# Substitutions in a minibinder against a *Taylorella equigenitalis* TPM domain-containing protein

Target sequence: MAGDKFINALGVTQLSGIYIKRRYFKDSDIAELEALVKNSETKHKAELVVAIETYPPSGETTSHERALEIFGRLRVWDTPKNSGVLLYINLSVRSIEIIADRGISVPNNLWQSVCAGVSSHFAQKQYLVGLKKGIEEITDYLSEYHQEDVENPEINRFPDKPHIL

Starting binder, 72 residues: MSAAERAELFAVRMRDAFLAQGDDAKGHEYATLFLELVAAGLSVAEARRRWARHYEEYLRRQGVQVISSRPN

Modelled complex:
């Protein structure tokens, strides 16, 4: 019946995410991504949050819906200048979502370009390369559009840890 | 109107009221709390879909950019 087919599809996507996580994201790779995000925060005054999830807790939740949940729950909206940016990756379906708070003036088409580039790399199983390039492009745009006042460097120089889910 | 529909309407009205007052923290609190109110009367999946729709609407009205990798 339809329910059986749906259950089988969920198992395949969850297994795909687990495989990608195990194969392409070893502890050293995760440490490298964490270092990249930490370095990104030294180059701009926005707050970049990277969340990488093997698969969402419910197989019925879309990546779009899950990104909204993560944005809310991690309080990415709660920054002094409304300058939070979420990069959400769902490995199970190889999807990318970006949510940029109202204080971010980076144009929408540039965000769309970042997502397309990462998606293109993911389609070629270049997960770490694609993600690194995506974070670097986001960093470049944030540094171009959000060079904060240097009079308050201590407030904005404490790095937040990336959220590898 | 069902209890779930009344709770949904109330949460949307409170969200909009706090947006008009510029109280971002309470607006986000009500948008997030909505999931709990709706889940009491719906399946988890239905509650999450309704919550996500309302939260995205709230975020976009505030000027938040929401970008997906996969255009439909």
């Amino acid at each position: 019946m339809a329910g059986d087919k749906f259950i089988n599809a969920l198992g395949v996507t969850q297994l795909s995410g687990i495989y990608i996580k195990r194969r392409y994201f070893k502890d050293s790779d995760i440490a490298e991504l964490e270092a990249l995000v930490k370095n990104s925060e030294t180059k701009h005054k926005a707050e970049l949050v990277v969340a990488i999830e093997t698969y969402p807790p419910s197989g019925e939740t879309t990546s779009h819906e899950r990104a909204l949940e993560i944005f809310g729950r991690l309080r990415v909206w709660d920054t002094p200048k409304n300058s939070g940016v979420l990069l959400y990756i769902n490995l199970s379906v190889r999807s990318i979502e970006i949510i940029a708070d109202r204080g971010i003036s980076v144009p929408n088409n540039l965000w769309q370009s970042v997502c397309a580039g990462v998606s293109s790399h993911f389609a070629q199983k270049q997960y770490l390369v694609g993600l690194k390039k995506g974070i670097e492009e986001i960093t470049d745009y944030l540094s171009e559009y959000h060079q904060e006042d240097v009079e308050n460097p201590e407030i904005n120089r404490f790095p937040d840890k990336p959220h590898i889910l | 109107m069902s209890a779930a529909e009344r709770a949904e309407l109330f949460a949307v009205r409170m969200r909009d009221a706090f947006l008009a007052q510029g109280d971002d923290a309470k607006g986000h609190e009500y948008a997030t709390l909505f999931l709990e109110l709706v889940a009491a009367g719906l399946s988890v999946a239905e509650a999450r879909r309704r919550w996500a729709r309302h939260y995205e609407e709230y975020l976009r009205r505030q000027g938040v950019q929401v970008i997906s990798s996969r255009p439909n």

The site on the TPM domain-containing protein combined a helix face with a strand edge. The binder's third helix lay against target His64, Glu65, Leu68, Glu69 and Phe71. Near the binder's C-terminus, Gln65, Ile67 and Ser69 formed backbone hydrogen bonds with target Ala100, Ile98 and Ile96, respectively.

None of these binders was made or assayed; all structures and outcomes were computed.

## Candidate 1: histidine 28 to asparagine, valine 44 to serine

Neither His28, in the binder's second helix, nor Val44, in the following loop, had a lasting target contact. When both substitutions were modeled, the complex was stabilized, and this candidate became the current lead.

Binder Asn28 rested against target Trp77, and binder Leu35 met target Glu69, while Ser44 stayed out of the interface. The second helix may have settled closer, though neither substitution was tried alone.

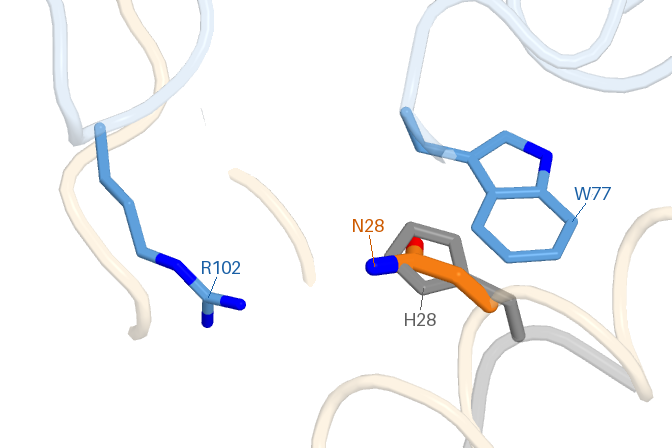
Histidine 28 (gray) to asparagine (orange), with target Trp77 and Arg102 in blue. The close-ups each come from a single predicted structure, whose polar contacts are dashed; the text goes by what most predictions agree on, which may be fewer bonds.

## Candidate 2: asparagine 28 to leucine, alanine 52 to phenylalanine

Binder Asn28 touched target Trp77, and Ala52, in the binder's third helix, touched target Glu65. With these substitutions built in, the target was predicted to find an essentially unchanged partner. The current lead stayed.

Binder Phe52 spread across target Glu65, Leu68 and Glu69, but Leu28 left the tryptophan, and the salt bridge from binder Asp24 to target Arg102 disappeared. Gains and losses may have canceled.

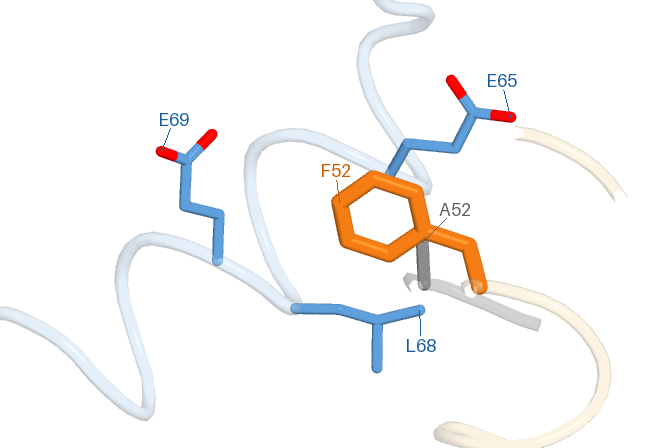
Alanine 52 to phenylalanine, with target Glu65, Leu68 and Glu69.

## Candidate 3: alanine 11 to phenylalanine, leucine 19 to phenylalanine, valine 38 to isoleucine

Ala11 and Leu19 in the binder's first helix, and Val38 in its second, had no persistent target contacts. What the substitutions did was boost predicted binding, and all three were carried forward.

Neither phenylalanine engaged the target, and binder Ile38 only grazed target Glu69. Binder Glu29 gained a salt bridge to target Arg75. The larger hydrophobic side chains perhaps acted indirectly, by adjusting the binder's helical packing.

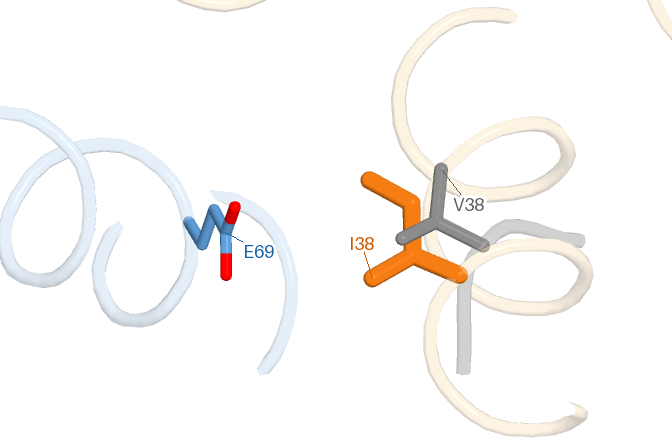
Valine 38 to isoleucine, with target Glu69.

## Candidate 4: glutamate 29 to tyrosine, glutamine 62 to lysine

Glu29, in the binder's second helix, paired with target Arg75 and leaned on target Trp77. Gln62, in its third helix, brushed target Arg102. Judged against the current lead, the substitutions conferred no appreciable change in predicted binding and were dropped.

Binder Tyr29 held neither contact, and binder Lys62 remained marginal. The salt bridge to target Arg75 therefore seemed dispensable.

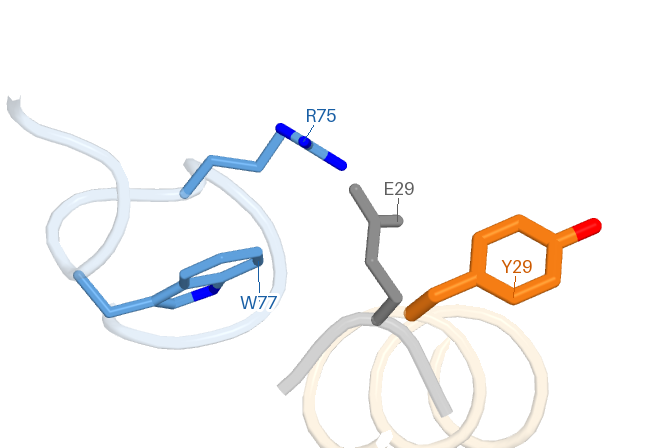
Glutamate 29 to tyrosine, with target Arg75 and Trp77.

## Candidate 5: glutamate 57 to arginine

Glu57 sat in the binder's third helix without a regular target partner. The binder bearing Arg57 was predicted to stick better than the current lead, and replaced it.

The arginine also stayed outside the interface, although binder Asp24 gained packing against target Arg102. The contacts did not clearly explain the improvement; the charge reversal might have suited the acidic target helix at a distance.

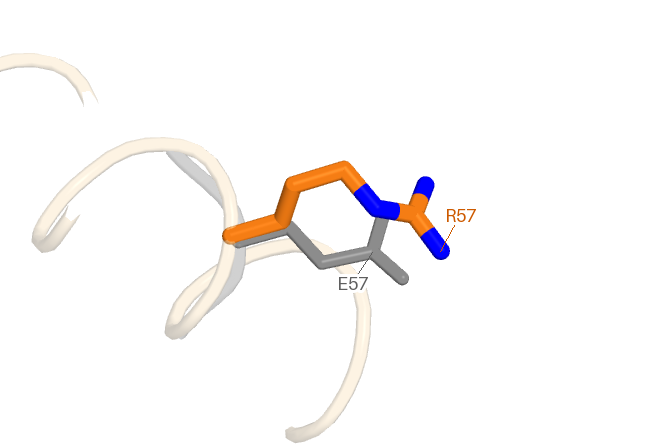
Glutamate 57 to arginine, with no target residue near enough to draw.

## Candidate 6: alanine 39 to tryptophan, glutamine 62 to arginine, glutamine 65 to threonine

Ala39, in the binder's second helix, was free of the target. Binder Gln62 hydrogen-bonded to target Arg102, and binder Gln65 to the backbone of target Val106 and Asn108. When the substitutions were modeled, the complex was strongly destabilized, so they were discarded.

Binder Thr65 kept the strand pairing but lost those bonds to the target backbone, plausibly for lack of reach. Binder Arg62 put positive charge beside target Arg102, and binder Trp39 lay against target Arg66 and Arg73. Any of these could have contributed.

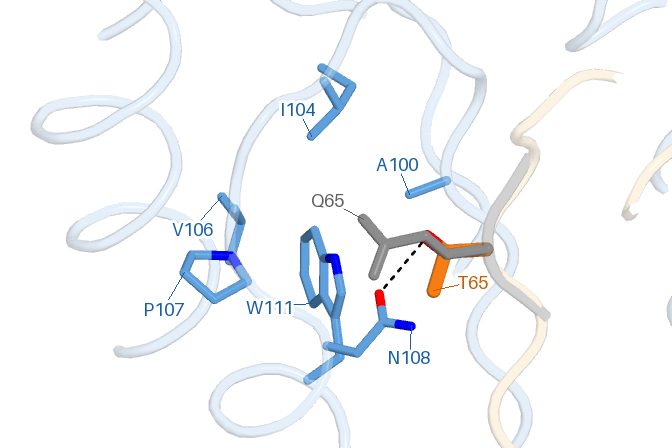
Glutamine 65 to threonine, with target Ala100, Val106, Asn108 and Trp111.

## Candidate 7: threonine 32 to histidine, leucine 59 to phenylalanine, arginine 70 to asparagine

Thr32, in the binder's second helix, hydrogen-bonded to the backbone of target Gly72. Leu59, in its third, contacted target Phe71, and Arg70, in its tail, skimmed target Ser63 and Ser95. With these substitutions installed, the target was expected to find a much looser partner. None was kept.

The binder docked differently, with its Phe59 against target Arg66, Ile70, Arg73 and Leu74, and its His32 and Asn70 disengaged. The shift could not be traced to one substitution.

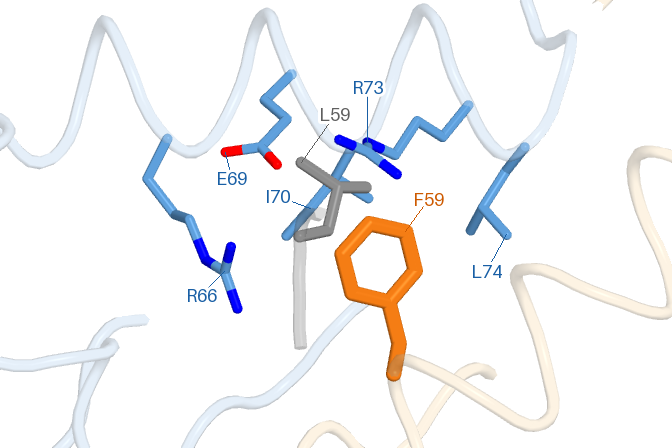
Leucine 59 to phenylalanine, with the old binder overlaid on the new pose, beside target Arg66, Ile70, Arg73 and Leu74.

## Candidate 8: glutamate 29 to tyrosine, alanine 52 to leucine, serine 68 to phenylalanine

Binder Glu29 contacted target Arg75 and Trp77, binder Ala52 touched target Glu65, and Ser68 on the binder's strand hydrogen-bonded to target Glu97. What this set did was sharply reduce predicted binding, and the current lead stood.

Binder Phe68 lost the hydrogen bond and made only glancing contacts, while binder Leu52 reached target Leu68 and Glu69. Since earlier candidates had tolerated Tyr29 and a bulky residue 52, replacing the small polar serine was the likeliest cause.

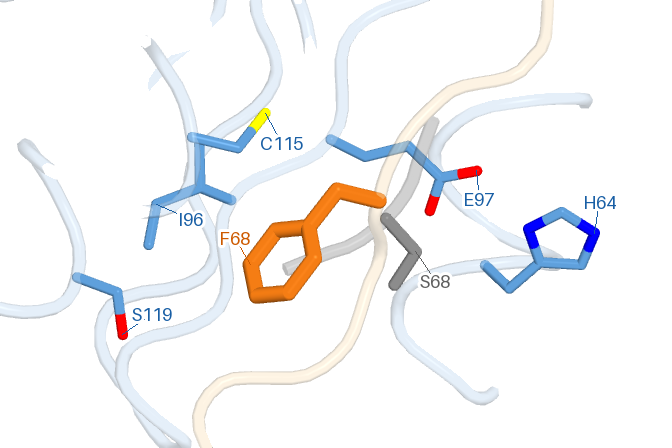
Serine 68 to phenylalanine, with target His64, Ile96 and Glu97.

## Candidate 9: glutamate 29 to tyrosine, glutamine 65 to arginine

Binder Glu29 again started against target Arg75 and Trp77, while binder Gln65 nestled against target Asn108 and Trp111. Judged against the current lead, the pair conferred greatly diminished predicted binding and was set aside.

Binder Arg65 gained a bond to the backbone of target Ile104 but lost the one to the Asn108 backbone, along with packing on Trp111. Binder Ile67 also lost packing on target Ile98. Given the earlier tolerance of Tyr29, the long, charged arginine probably fitted poorly.

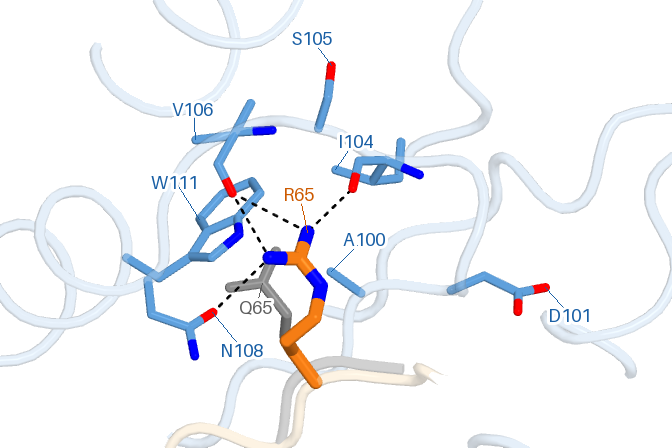
Glutamine 65 to arginine, with target Ile104, Val106, Asn108 and Trp111.

## Candidate 10: aspartate 24 to glutamate, isoleucine 67 to valine, arginine 70 to valine

Asp24, in the binder's second helix, paired with target Arg102. Binder Ile67 sat among target Ile98, Trp111, Gln112 and Cys115, and binder Arg70 grazed target Ser63 and Ser95. The binder bearing these substitutions was predicted to stick far worse than the current lead and was dropped.

Binder Glu24 preserved the salt bridge, and binder Val70 had no lasting contact. Binder Val67 kept its strand pairing but no longer packed against target Ile98 or Cys115, suggesting an underfilled hydrophobic pocket as one cause.

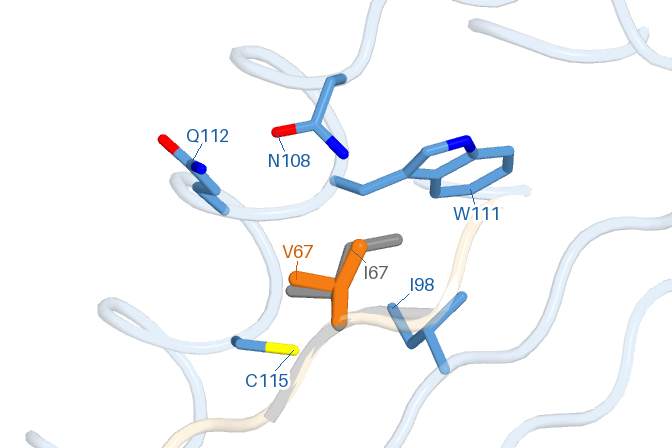
Isoleucine 67 to valine, with target Ile98, Trp111, Gln112 and Cys115.

## Candidate 11: threonine 32 to serine

Binder Thr32 hydrogen-bonded to the backbone of target Gly72. When serine was modeled there, the complex was greatly destabilized, so threonine stayed.

Binder Ser32 lost that bond and merely brushed target Arg75, while binder Glu29 slipped off target Trp77. Both serine and threonine carry a hydroxyl, so threonine's extra methyl group may have held it in position.

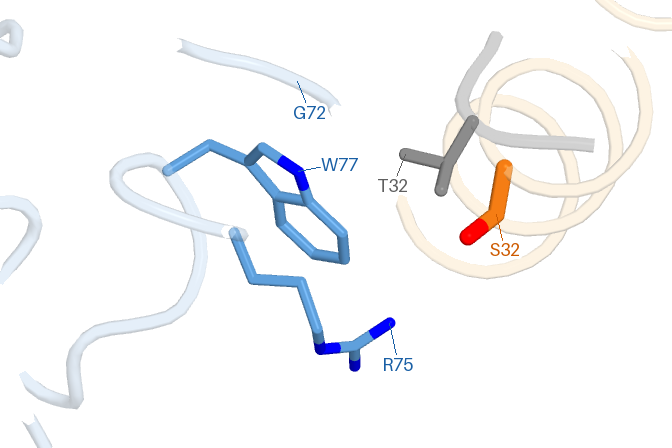
Threonine 32 to serine, with target Gly72, Arg75 and Trp77.

## Candidate 12: glutamate 56 to aspartate, arginine 70 to leucine

Glu56, in the binder's third helix, hydrogen-bonded to target His64 and lay against both it and target Leu68. Binder Arg70 lightly touched target Ser63 and Ser95. With both substitutions in place, the target was predicted to find a far looser partner, and neither was retained.

Binder Asp56 kept the hydrogen bond but lost packing on the histidine, and binder Arg49 came off target Glu65. The shorter acid may have fitted less snugly, although losing the binder's Arg70 charge could also have mattered.

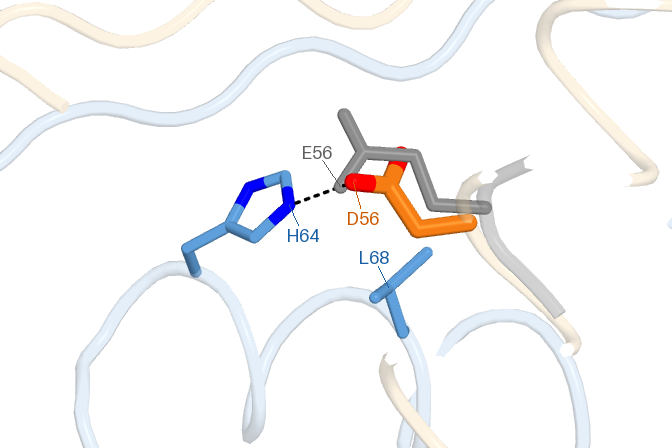
Glutamate 56 to aspartate, with target His64 and Leu68.

## Candidate 13: serine 43 to valine, tryptophan 51 to phenylalanine

Ser43 lay in a binder loop outside the interface, while Trp51, in the binder's third helix, pressed against target Leu68 and Glu69. What the pair did was boost predicted binding greatly, making this the current lead.

Neither new residue contacted the target consistently. Instead, binder Ile38, Tyr55 and Gln62 gained packing on target Glu69, Gly72 and Arg102, respectively, while binder Asp24 and Glu29 lost their salt bridges. The smaller ring may have let the helices seat better, but its effect was not separated from the valine's.

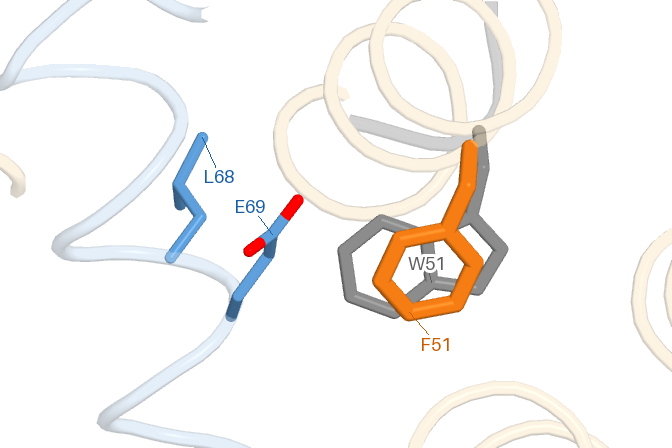
Tryptophan 51 to phenylalanine, with target Leu68 and Glu69.

## Candidate 14: glutamate 56 to arginine, glutamine 65 to valine, isoleucine 67 to serine

Binder Glu56 engaged target His64 and Leu68, binder Gln65 bonded to the backbone of target Val106 and Asn108, and binder Ile67 filled the pocket by target Ile98. Judged against the current lead, the substitutions conferred much weaker computed binding and were discarded.

Binder Arg56 kept the glutamate's contacts. Binder Val65 could not make glutamine's side-chain hydrogen bonds, and binder Ser67 lost packing on target Ile98 and Cys115. Strand pairing survived, suggesting that it was not enough alone.

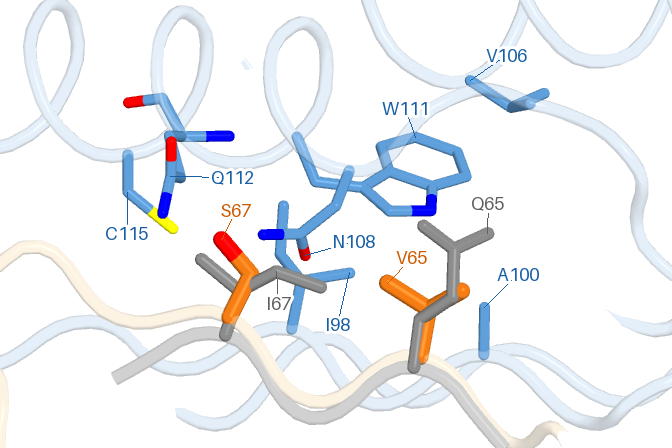
Glutamine 65 to valine and isoleucine 67 to serine, with target Ile98, Val106, Asn108, Trp111 and Cys115.

## Candidate 15: asparagine 28 to alanine, valine 64 to alanine

Binder Asn28 touched target Trp77, and Val64, in the loop before the binder's strand, touched target Asp101. The binder bearing both alanines was predicted to stick about as well as the current lead, which was retained.

Each alanine preserved the old contact, so neither position seemed to need the larger side chain.

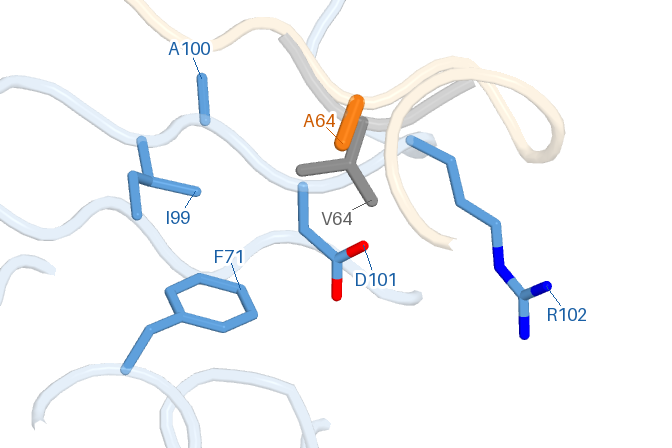
Valine 64 to alanine, with target Phe71, Asp101 and Arg102.

## Candidate 16: glutamine 62 to valine

Binder Gln62 rested against target Arg102. When valine was modeled there, the complex was essentially unaffected, and glutamine stayed.

Binder Val62 lay against the same arginine, suggesting that this contact did not require a polar group.

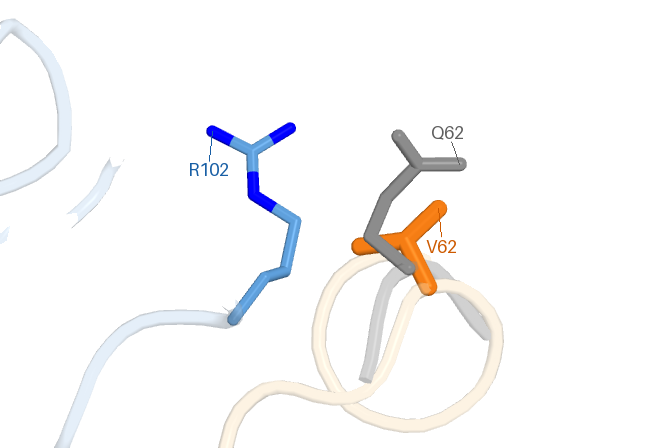
Glutamine 62 to valine, with target Arg102.

## The resulting design

Candidate 13 was the best overall, with a confidently modeled interface and far better predicted binding than the start. It carried the new residues Phe11, Phe19, Asn28, Ile38, Val43, Ser44, Phe51 and Arg57.

Final sequence: MSAAERAELFFVRMRDAFFAQGDDAKGNEYATLFLELIAAGLVSAEARRRFARHYERYLRRQGVQVISSRPN

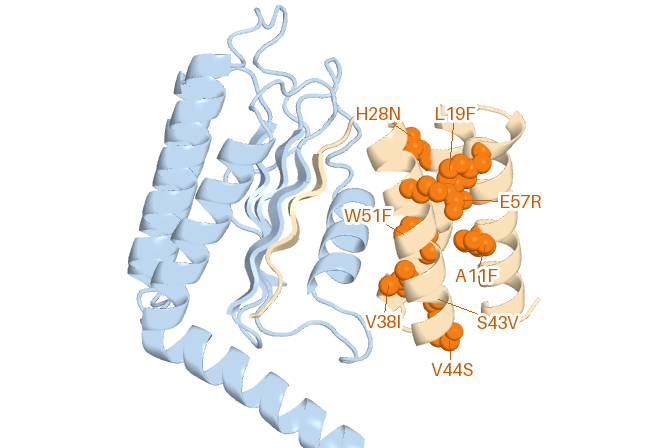
The whole final complex, with the target pale blue, the binder pale orange and side chains that differ from the start as orange spheres.

## What this target wants from a binder

The predictions favored a binder strand paired with target Ile96 to Ala100 and carrying closely fitted side chains: glutamine at 65 to reach the backbone of target Val106 and Asn108, isoleucine at 67 to fill the pocket by target Ile98 and Cys115, and a small polar serine at 68. These preferences were inferred from combined substitutions.

On the binder's helices, the clearest preference was threonine over serine at 32, although its bond to target Gly72 was not among the final contacts. Binder Tyr55, Glu56 and Leu59 covered target His64, Leu68 and Phe71, and binder Arg48 paired with target Glu69. The predictions also favored binder Arg57, and Phe51 together with Val43, all without lasting target contacts. Binder positions 28, 29, 52, 62 and 64 tolerated some change.

The predictions argued against shrinking binder residue 67, putting a bulky ring at 68, or replacing Gln65 or Thr32. Binder Trp39, Asp56, Phe59, Arg62 and replacements of Arg70 also warranted caution, having appeared only in combinations predicted to bind much more weakly.